# Mutations in a nanobody designed against acetate--CoA ligase (ADP-forming)

The target was acetate--CoA ligase (ADP-forming), possibly a single domain of it.

Target sequence: MKILTEHEAKKLLSKYGIPVTKESIAKSPDEASAIAQQIGTPVAMKISSPDISHKSDVGGVALNVNVHDAKSTYDKILLQIKKVASDARIEGILVQQMAPPGHEIIVGLKKDAQFGHAIMFGLGGIFVEVYKDVSFRVAPIERNEALAMISEIKGYPILKGIRGRKPADIEAIARVLVAVSEMAQKENIIELDINPLIVDEKGAVAVDARAMIDV

Starting nanobody, numbered sequentially like the target: QVQLVESGGGLVQTGDSLRLSCAASGRSISYYSMGWFRQAPGKERELVAAINDDGSTTYYADFAKGRFTISRDNAKNMLYLRMSSLKPEDTAVYYCAARFGSGPINAERFYDYWGQGTQVTVSS

The two are predicted to dock like this:
Amino acid sequence: MKILTEHEAKKLLSKYGIPVTKESIAKSPDEASAIAQQIGTPVAMKISSPDISHKSDVGGVALNVNVHDAKSTYDKILLQIKKVASDARIEGILVQQMAPPGHEIIVGLKKDAQFGHAIMFGLGGIFVEVYKDVSFRVAPIERNEALAMISEIKGYPILKGIRGRKPADIEAIARVLVAVSEMAQKENIIELDINPLIVDEKGAVAVDARAMIDV
Amino acid sequence: QVQLVESGGGLVQTGDSLRLSCAASGRSISYYSMGWFRQAPGKERELVAAINDDGSTTYYADFAKGRFTISRDNAKNMLYLRMSSLKPEDTAVYYCAARFGSGPINAERFYDYWGQGTQVTVSS
């Protein structure tokens, strides 16, 4: 079993046409500055390590970084990580566009010993975690089944745009679910989650992802 | 795979406090939501408290609210349950459990990894 880094997981998503945040791994302060300029500021900068899942807990995240601060921010993150997690394997610093505003969605995929791959859909945070407002399907699924599982959650009216919020692009969510279903058929995934998938009226983007694969 | 070992159980009196610990190895618990479950003699195992991977969401069973506190230290790879105002009905084997990734934290069926349990006995 292998746990992918966030960047590795998002590269896998991109292979299946799932939109991901603009991002690259920087391996020097100069690279961090160059990537930030290429992406457009402000950016997020995050430690990238297979040994570090929750980067904020260790001081490994900086938000709202402009190009002028990218080099010093790179050094600050590495210094902090060397101090608090000196044994961590470091891939580099992920330089990433800031998350766009929108609806927060979770999409999950888990290998089930009895049923093959289960796909999960829900709204982010407490809706999924505590209220258990989720829907499931066994892969493979097609567009109509993806649309059905989206509409089944109790929180669906939020996605249609209540209380002045803009509606989510439901078709974009469905395309992500179908793509995840295709991944389940073609990759050795034990578990994958996209959290958050940010969805506005114009589309969806995977901002963060985690994956465990069978090697 | 993550391995979980509970400790800190024992015999205590009504009204006492006790802190359970769960030491994880093999993987960082930062990839997992974690929970404490308990099983009293002759009863089904039940959720006590749960905490998501970064600690931003917690859940407590009704009997635990106001008396028990779940916490985690991802850097030390530890999960904790502080129990106060203990009652005889809190007597049970307490289990540490983990689940990978996103999803509900407050249902036993989503937890794949379990410790062997630690006995807590609360006398009158």
């Amino acid at each position: 079993m292998k746990i992918l880094t966030e960047h590795e997981a998002k590269k896998l998503l991109s292979k299946y046409g799932i939109p991901v945040t603009k991002e690259s791994i920087a391996k020097s302060p100069d690279e961090a500055s160059a990537i930030a300029q290429q992406i457009g500021t402000p950016v997020a900068m995050k430690i990238s390590s297979p040994d570090i899942s929750h980067k904020s807990d260790v001081g490994g995240v900086a938000l709202n970084v402009n190009v002028h601060d990218a080099k010093s921010t790179y050094d600050k993150i590495l210094l902090q990580i060397k101090k608090v997690a000196s044994d961590a394997r470091i891939e580099g610093i992920l330089v990433q566009q800031m998350a766009p505003p929108g609806h927060e969605i979770i999409v999950g995929l888990k290998k089930d010993a009895q049923f093959g791959h289960a796909i999960m859909f829900g709204l982010g945070g407490i809706f999924v975690e505590v209220y258990k407002d989720v829907s499931f399907r066994v892969a493979p699924i097609e567009r109509n089944e993806a649309l059905a599982m989206i509409s089944e959650i109790k929180g669906y009216p939020i996605l249609k745009g209540i209380r002045g919020r803009k509606p989510a692009d439901i078709e974009a969510i469905a395309r992500v679910l179908v793509a995840v279903s295709e991944m389940a058929q073609k990759e050795n995934i034990i578990e994958l989650d996209i959290n958050p998938l940010i969805v506005d009226e114009k589309g969806a983007v995977a901002v963060d992802a985690r994956a465990m694969i069978d090697v | 795979q993550v391995q979980l070992v509970e400790s800190g159980g024992g015999l205590v009196q009504t009204g006492d406090s006790l802190r359970l610990s769960c030491a994880a190895s093999g993987r960082s618990i930062s990839y997992y939501s974690m929970g404490w479950f308990r099983q009293a003699p002759g009863k089904e195992r039940e959720l006590v408290a749960a905490i998501n991977d970064d600690g931003s969401t917690t859940y407590y069973a009704d009997f635990a609210k106001g008396r028990f506190t779940i916490s985690r230290d991802n850097a030390k790879n530890m999960l904790y349950l502080r129990m106060s105002s203990l009652k005889p009905e809190d007597t049970a084997v307490y289990y540490c459990a983990a689940r990978f990734g996103s999803g509900p934290i407050n249902a036993e069926r989503f937890y794949d990894y379990w410790g062997q349990g630690t006995q807590v006995t609360v006398s009158s």

All structures and outcomes described here were predicted computationally and have not been verified by experiment.

## P104L

Binder P104, in CDR3, rested against target K132. Per the model, P104L appeared to compromise binding severely, and the starting design remained the current lead. No reliable complex was obtained. Leucine may have fitted this turn poorly, although no contacts were available to test that idea.

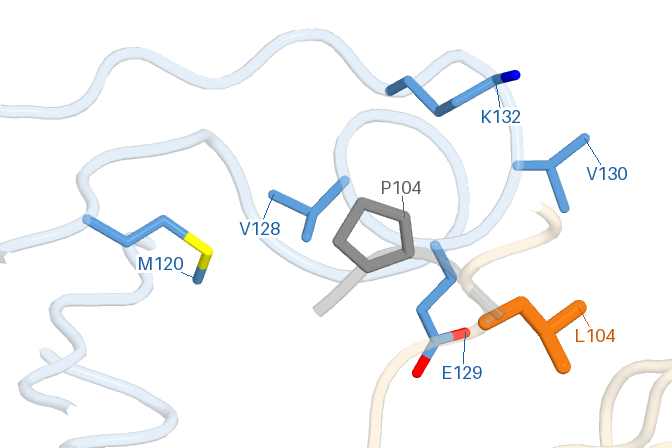
P104L overlaid on the earlier pose near target E129 and K132, with the old side chain gray, the new one orange and target residues blue. Throughout, dashed lines are the polar contacts of just the one model drawn; some don't hold up in repeat predictions, and the text doesn't count them.

## D112A

Binder D112, in CDR3, formed a salt bridge with target K110. Swapping in D112A was predicted to leave the nanobody a much weaker binder, and the mutation was discarded. The binding mode became uncertain, plausibly because alanine removed the charge pair and nothing else in the loop compensated.

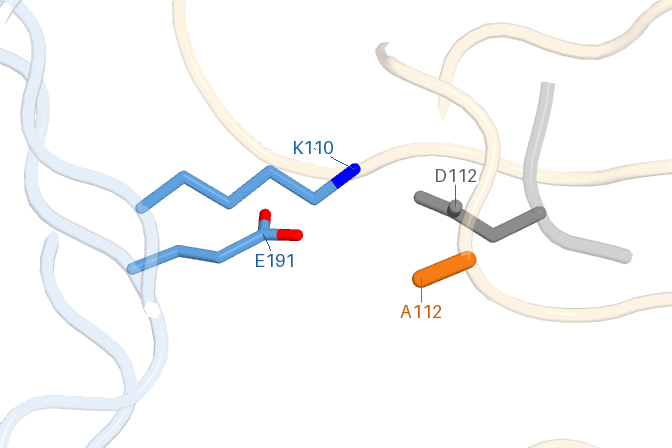
D112A beside target K110 and E191.

## Y31R

Binder Y31, in CDR1, lay against target I3 and S53 and hydrogen-bonded to the P50 backbone. When Y31R was introduced, the modelled complex was about as tight as before, so tyrosine stayed. The arginine packed against target R210 and hydrogen-bonded to it through its own backbone, but repulsion between their positive charges may have cancelled any benefit.

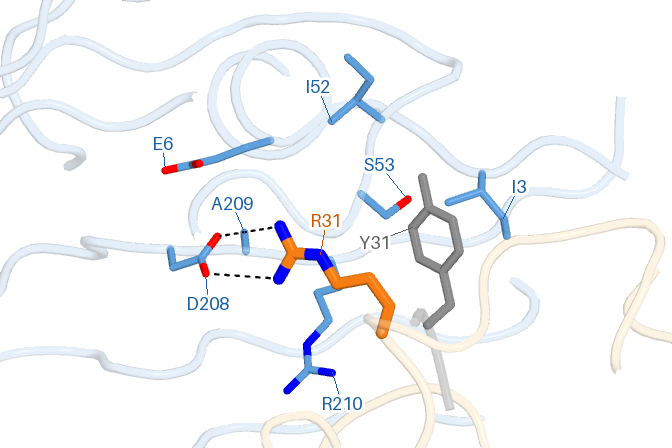
Y31R near target I3, S53 and R210.

## S30T/Y31I/N106G/D112N

In CDR1, the S30 backbone hydrogen-bonded to target S53 and H54, while Y31 touched target I3, P50 and S53. In CDR3, N106 engaged target V130 and K132, and D112 paired with target K110. In the prediction, S30T/Y31I/N106G/D112N appeared to impair binding greatly and was dropped. The nanobody could not be placed reliably. Losing the D112 charge may have contributed, but no mutation was isolated.

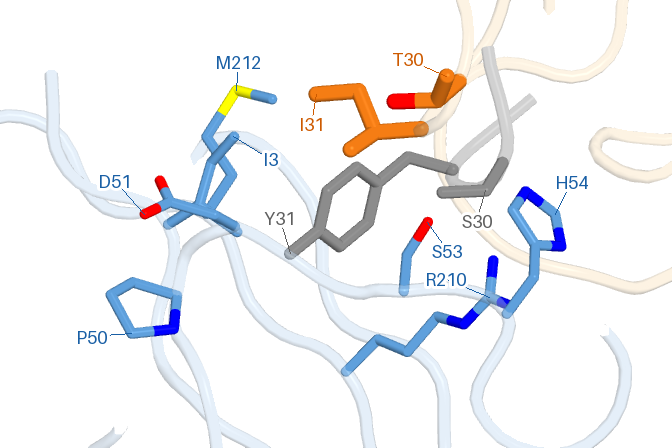
Y31I and S30T near target I3, S53 and H54.

## D54K

Binder D54, in CDR2, packed against target H54. Swapping in D54K gave a stronger predicted binder, which became the current lead. The lysine also packed against H54, so these contacts did not explain the gain. A positive charge may have suited a surface that included the acidic target residue D57.

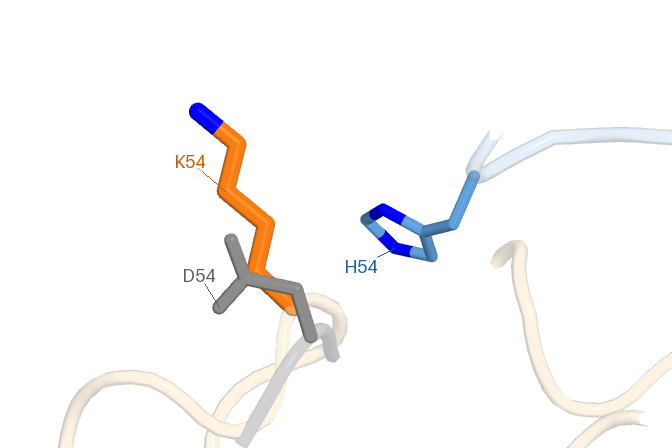
D54K beside target H54.

## Y31D

Binder Y31 still contacted target I3, S53 and the P50 backbone. When Y31D was introduced, the computed complex was tighter, and the mutation joined D54K in the current lead. The aspartate hydrogen-bonded to target S53 and formed a salt bridge with target R210. Elsewhere, binder N74 gained a hydrogen bond to target D57, while binder F100 lost touch with target I3. Complementing the charge of R210 probably helped, consistent with arginine bringing no gain here.

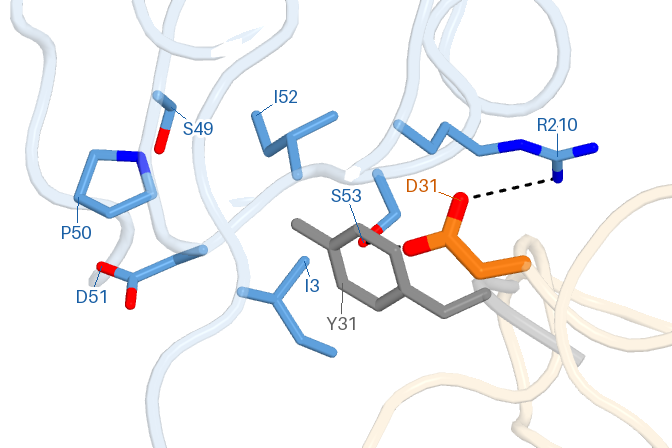
Y31D near target P50, S53 and R210.

## F100N

Binder F100, in CDR3, lay against target E191, R210 and M212. Per the model, F100N appeared to compromise binding heavily, and phenylalanine was retained. Asparagine reached only E191. The small amide presumably could not replace an aromatic ring spanning the methionine and the aliphatic stems of the charged residues.

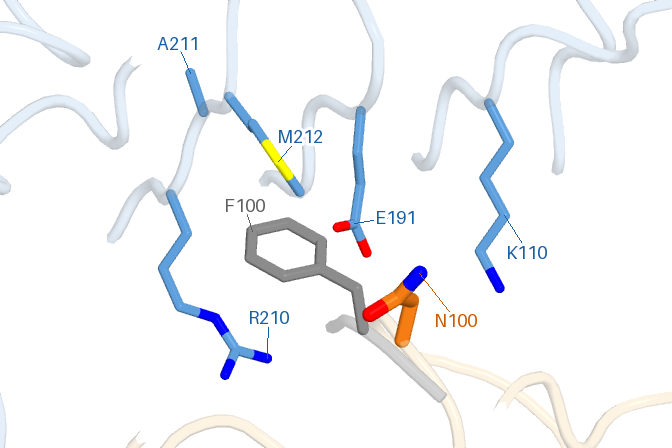
F100N near target E191, R210 and M212.

## G101N/S102Y/A107F/Y113D

Among these CDR3 residues, S102 touched target I106 and hydrogen-bonded to target D193 and N195. The others only grazed the target: G101 at D193 and R210, A107 at K132, and Y113 at E191. Swapping in G101N/S102Y/A107F/Y113D left a far weaker predicted binder, which was set aside. No dependable pose emerged. Tyrosine may have overfilled the polar site of S102, though the other mutations could also have been responsible.

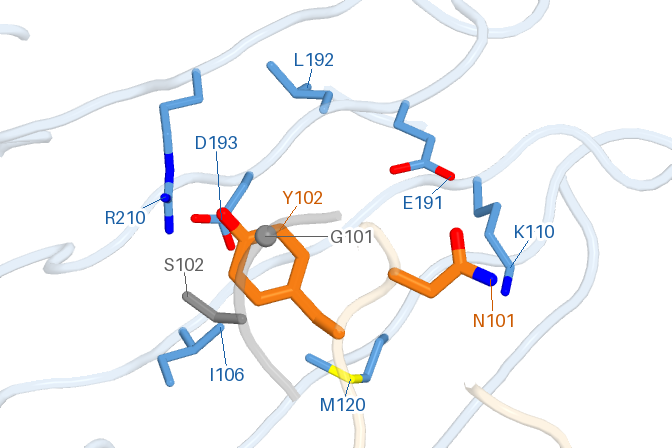
S102Y and G101N overlaid on the earlier pose near target I106, D193 and R210.

## D112V

Binder D112 retained its salt bridge with target K110 but also sat near the like-charged target E191. With D112V, the modelled complex was much weaker, and the current lead stood. Valine scarcely reached K110, and binder D31 lost its packing against target R210. As with alanine, relief from repulsion apparently did not repay the lost charge pair.

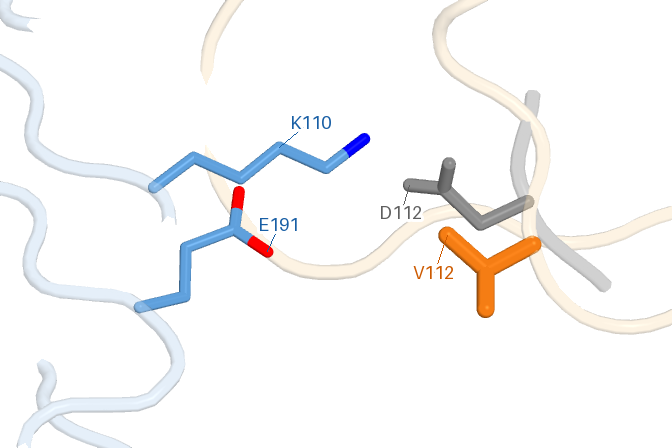
D112V beside target K110 and E191.

## F100W/G101I/P104H/D112G

In CDR3, F100 covered target E191, R210 and M212, and G101 skimmed target D193 and R210. Binder P104 rested on target K132 and V134, and D112 paired with target K110. In the prediction, F100W/G101I/P104H/D112G appeared to boost binding, and all four mutations entered the current lead.

Tryptophan kept the phenylalanine's partners and added target A211 and a backbone hydrogen bond to R210. Isoleucine reached target strand residues G108, L109 and M120. Histidine touched target V134, hydrogen-bonded to the L123 backbone and paired main chain to main chain with E129. The salt bridges to target K110 and R210 were both lost. Added packing and hydrogen bonding may have outweighed those losses, but the gain could not be assigned to any one mutation.

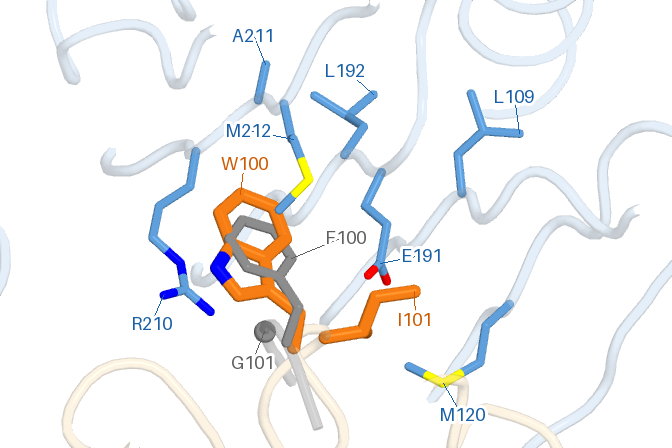
F100W and G101I near target L109, M120, R210 and M212.

## G103V

Binder G103, in CDR3, made only glancing contact with target I106 and E129. Swapping in G103V was predicted to leave a much weaker binder, so glycine was kept. The model found no convincing arrangement. The loop may have needed glycine's backbone freedom or lacked room for a side chain.

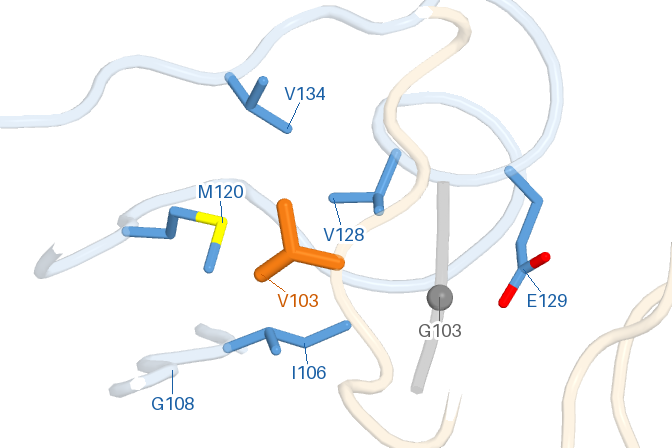
G103V near target I106, M120 and E129.

## Y113F

In the current lead, CDR3 residue Y113 hydrogen-bonded to target E191. When Y113F was introduced, the computed complex was far weaker, and the design was dropped. Its pose was unresolved. Because phenylalanine lacks only the hydroxyl, the bond to E191 was probably important.

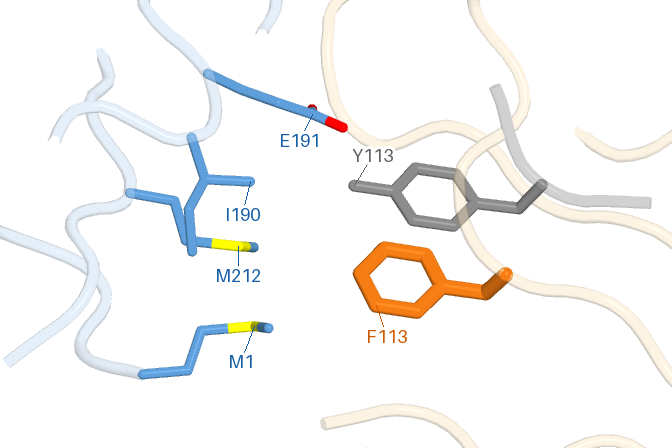
Y113F near target I190, E191 and M212.

## F110K

Binder F110, in CDR3, nestled against target K110, A118, M120 and F136. Per the model, F110K appeared to compromise binding severely and was not retained. No trustworthy complex resulted. Lysine would have replaced a ring on a largely hydrophobic patch and brought positive charge near the target's own lysine, both likely penalties.

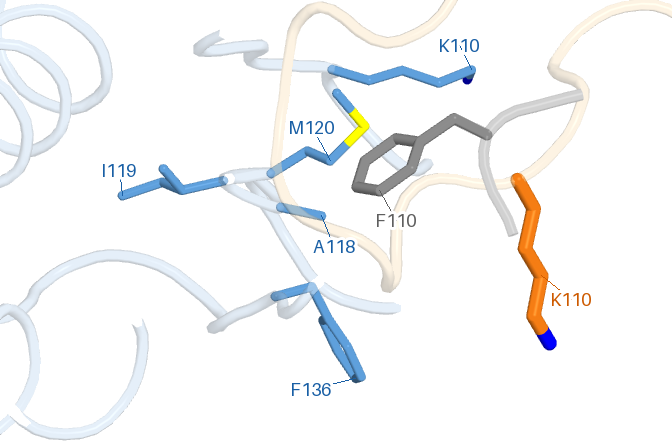
Binder F110K overlaid on the earlier pose near target K110, A118, M120 and F136.

## T57S/W100F/N106L/A107E

In CDR2, T57 touched target E129. In CDR3, W100 covered target E191 and R210 through M212, N106 hydrogen-bonded to the target V130 backbone and touched K132, and A107 brushed target K132 and V134. Swapping in T57S/W100F/N106L/A107E left a roughly equal predicted binder, and the current lead was unchanged.

Serine hydrogen-bonded to target E129, and phenylalanine kept the tryptophan's contacts while adding target I3. Leucine packed against target V130 and K132 without the hydrogen bond, and glutamate met target V134. Either aromatic ring seemed workable at position 100, although opposing effects could have cancelled.

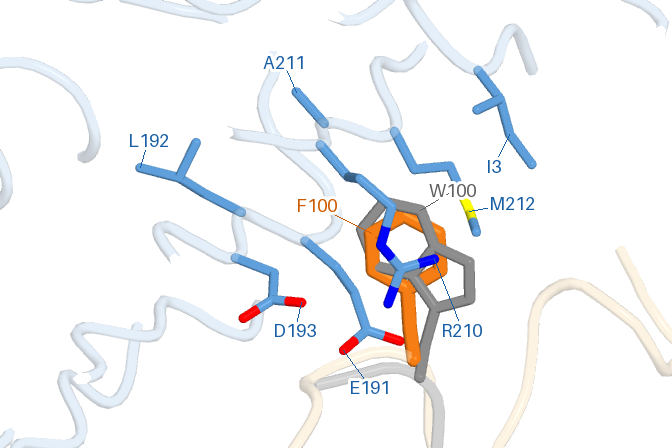
W100F near target I3, E191, R210 and M212.

## H104N

Binder H104 hydrogen-bonded to the backbones of target L123 and E129 and touched V134. When H104N was introduced, the modelled complex was weaker, so histidine stayed. Asparagine kept the V134 contact but bonded instead to the backbones of target V128 and Y131. Binder Y59, I105 and N106 all lost their packing against target V130, suggesting that the shorter side chain shifted the loop unfavorably.

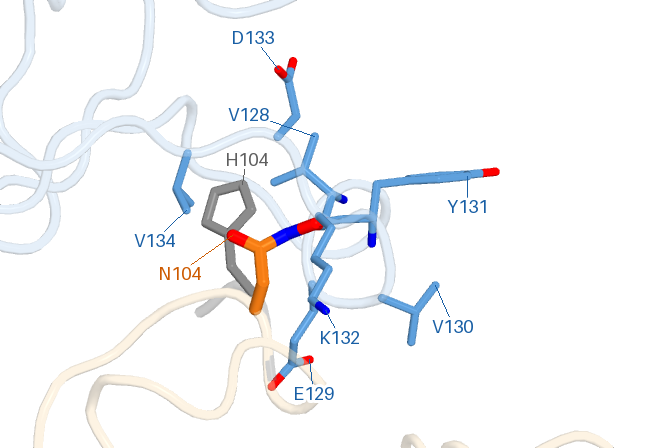
H104N near target V128, E129, Y131 and V134.

## N52F/I101V/N106D/F110L

In CDR2, N52 hydrogen-bonded to target E129. In CDR3, I101 lay on target G108, L109 and M120, N106 engaged target V130 and K132, and F110 covered the patch around target M120 and F136. In the prediction, N52F/I101V/N106D/F110L appeared to impair binding greatly and was discarded. The binding geometry was uncertain. Losing a polar partner for E129 and shrinking the hydrophobic side chains were plausible but inseparable causes.

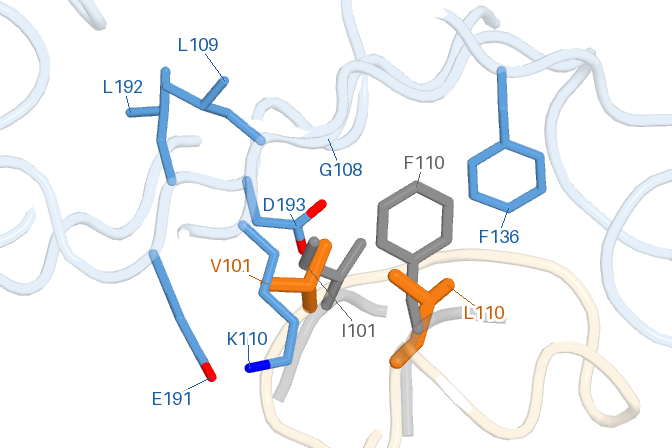
I101V and F110L near target G108, L109 and F136.

## R109D

Binder R109, in CDR3, lay against target F136. Swapping in R109D gave a far weaker predicted binder, and arginine was retained. The nanobody had no reliable placement. Arginine can offer an aromatic ring both a long packing surface and cation–π attraction, and the short, negative aspartate probably offered neither.

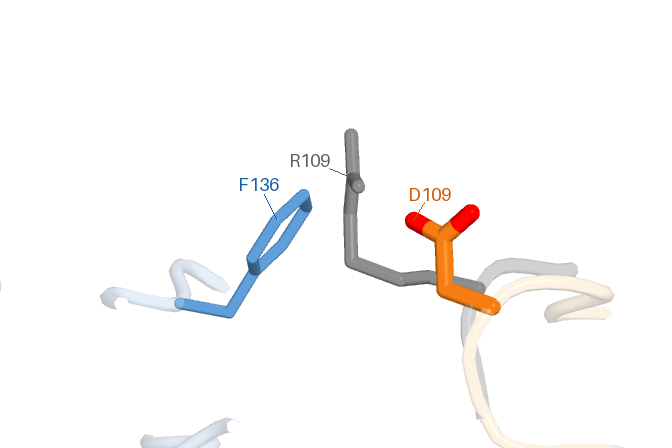
R109D beside target F136.

## G103S

Binder G103 remained in marginal contact with target I106 and E129. When G103S was introduced, the computed complex was much weaker, and the mutation was rejected. No well-defined pose was found. Since even serine fared poorly, as valine had, the position probably required glycine's minimal size or backbone conformation.

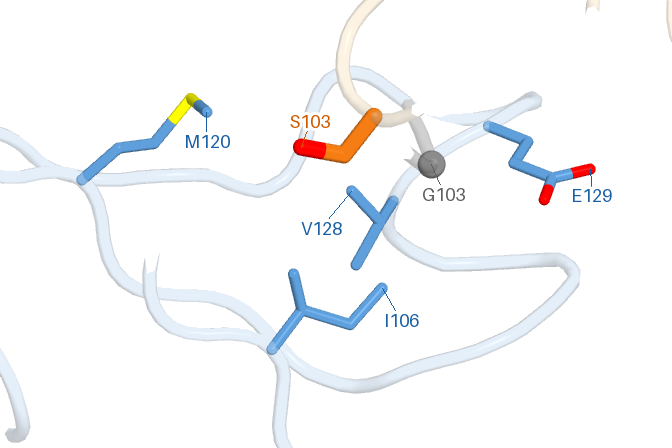
G103S near target I106, V128 and E129.

## Y31D/D54K/F100W/G101I/P104H/D112G

The best design overall carried Y31D/D54K/F100W/G101I/P104H/D112G. It was predicted to bind far better than the starting nanobody, although its interface was modelled with only moderate confidence. In that complex, binder K54 formed a salt bridge with target D57. Binder D31 hydrogen-bonded to target S53 and, through its own backbone, to target R210.

Final nanobody: QVQLVESGGGLVQTGDSLRLSCAASGRSISDYSMGWFRQAPGKERELVAAINDKGSTTYYADFAKGRFTISRDNAKNMLYLRMSSLKPEDTAVYYCAARWISGHINAERFYGYWGQGTQVTVSS

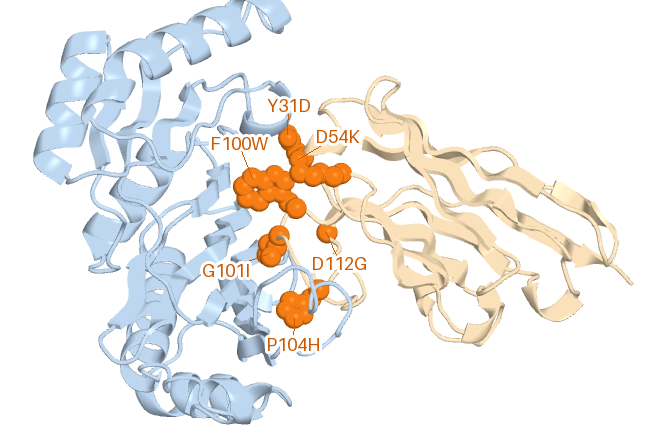
The final complex, with the target pale blue, the binder pale orange and side chains that differ from the start as orange spheres.

## What the predictions favored

The predictions favored an interface carried mainly by CDR3, with nonpolar side chains on the target's strands. These were an aromatic residue at binder position 100 against target E191, R210 and M212, and phenylalanine at 110 against target M120 and F136. Isoleucine at 101 added packing, although it was never tested alone.

Polar contacts surrounded this core. Histidine was preferred to asparagine at binder position 104, facing the backbone of target L123 and E129. Tyrosine was favored at 113 for target E191, and arginine at 109 for target F136. Binder S102 and N52 hydrogen-bonded to target D193 and E129, respectively, but were changed only in combinations. Outside CDR3, the model favored aspartate at 31 and lysine at 54.

The predictions argued against adding a side chain at binder position 103, and against leucine at 104, a small polar residue at 100, aspartate at 109, lysine at 110 and removal of the Y113 hydroxyl. Giving up the D112 salt bridge was tolerated only with glycine, in a loop that gained other contacts at the same time.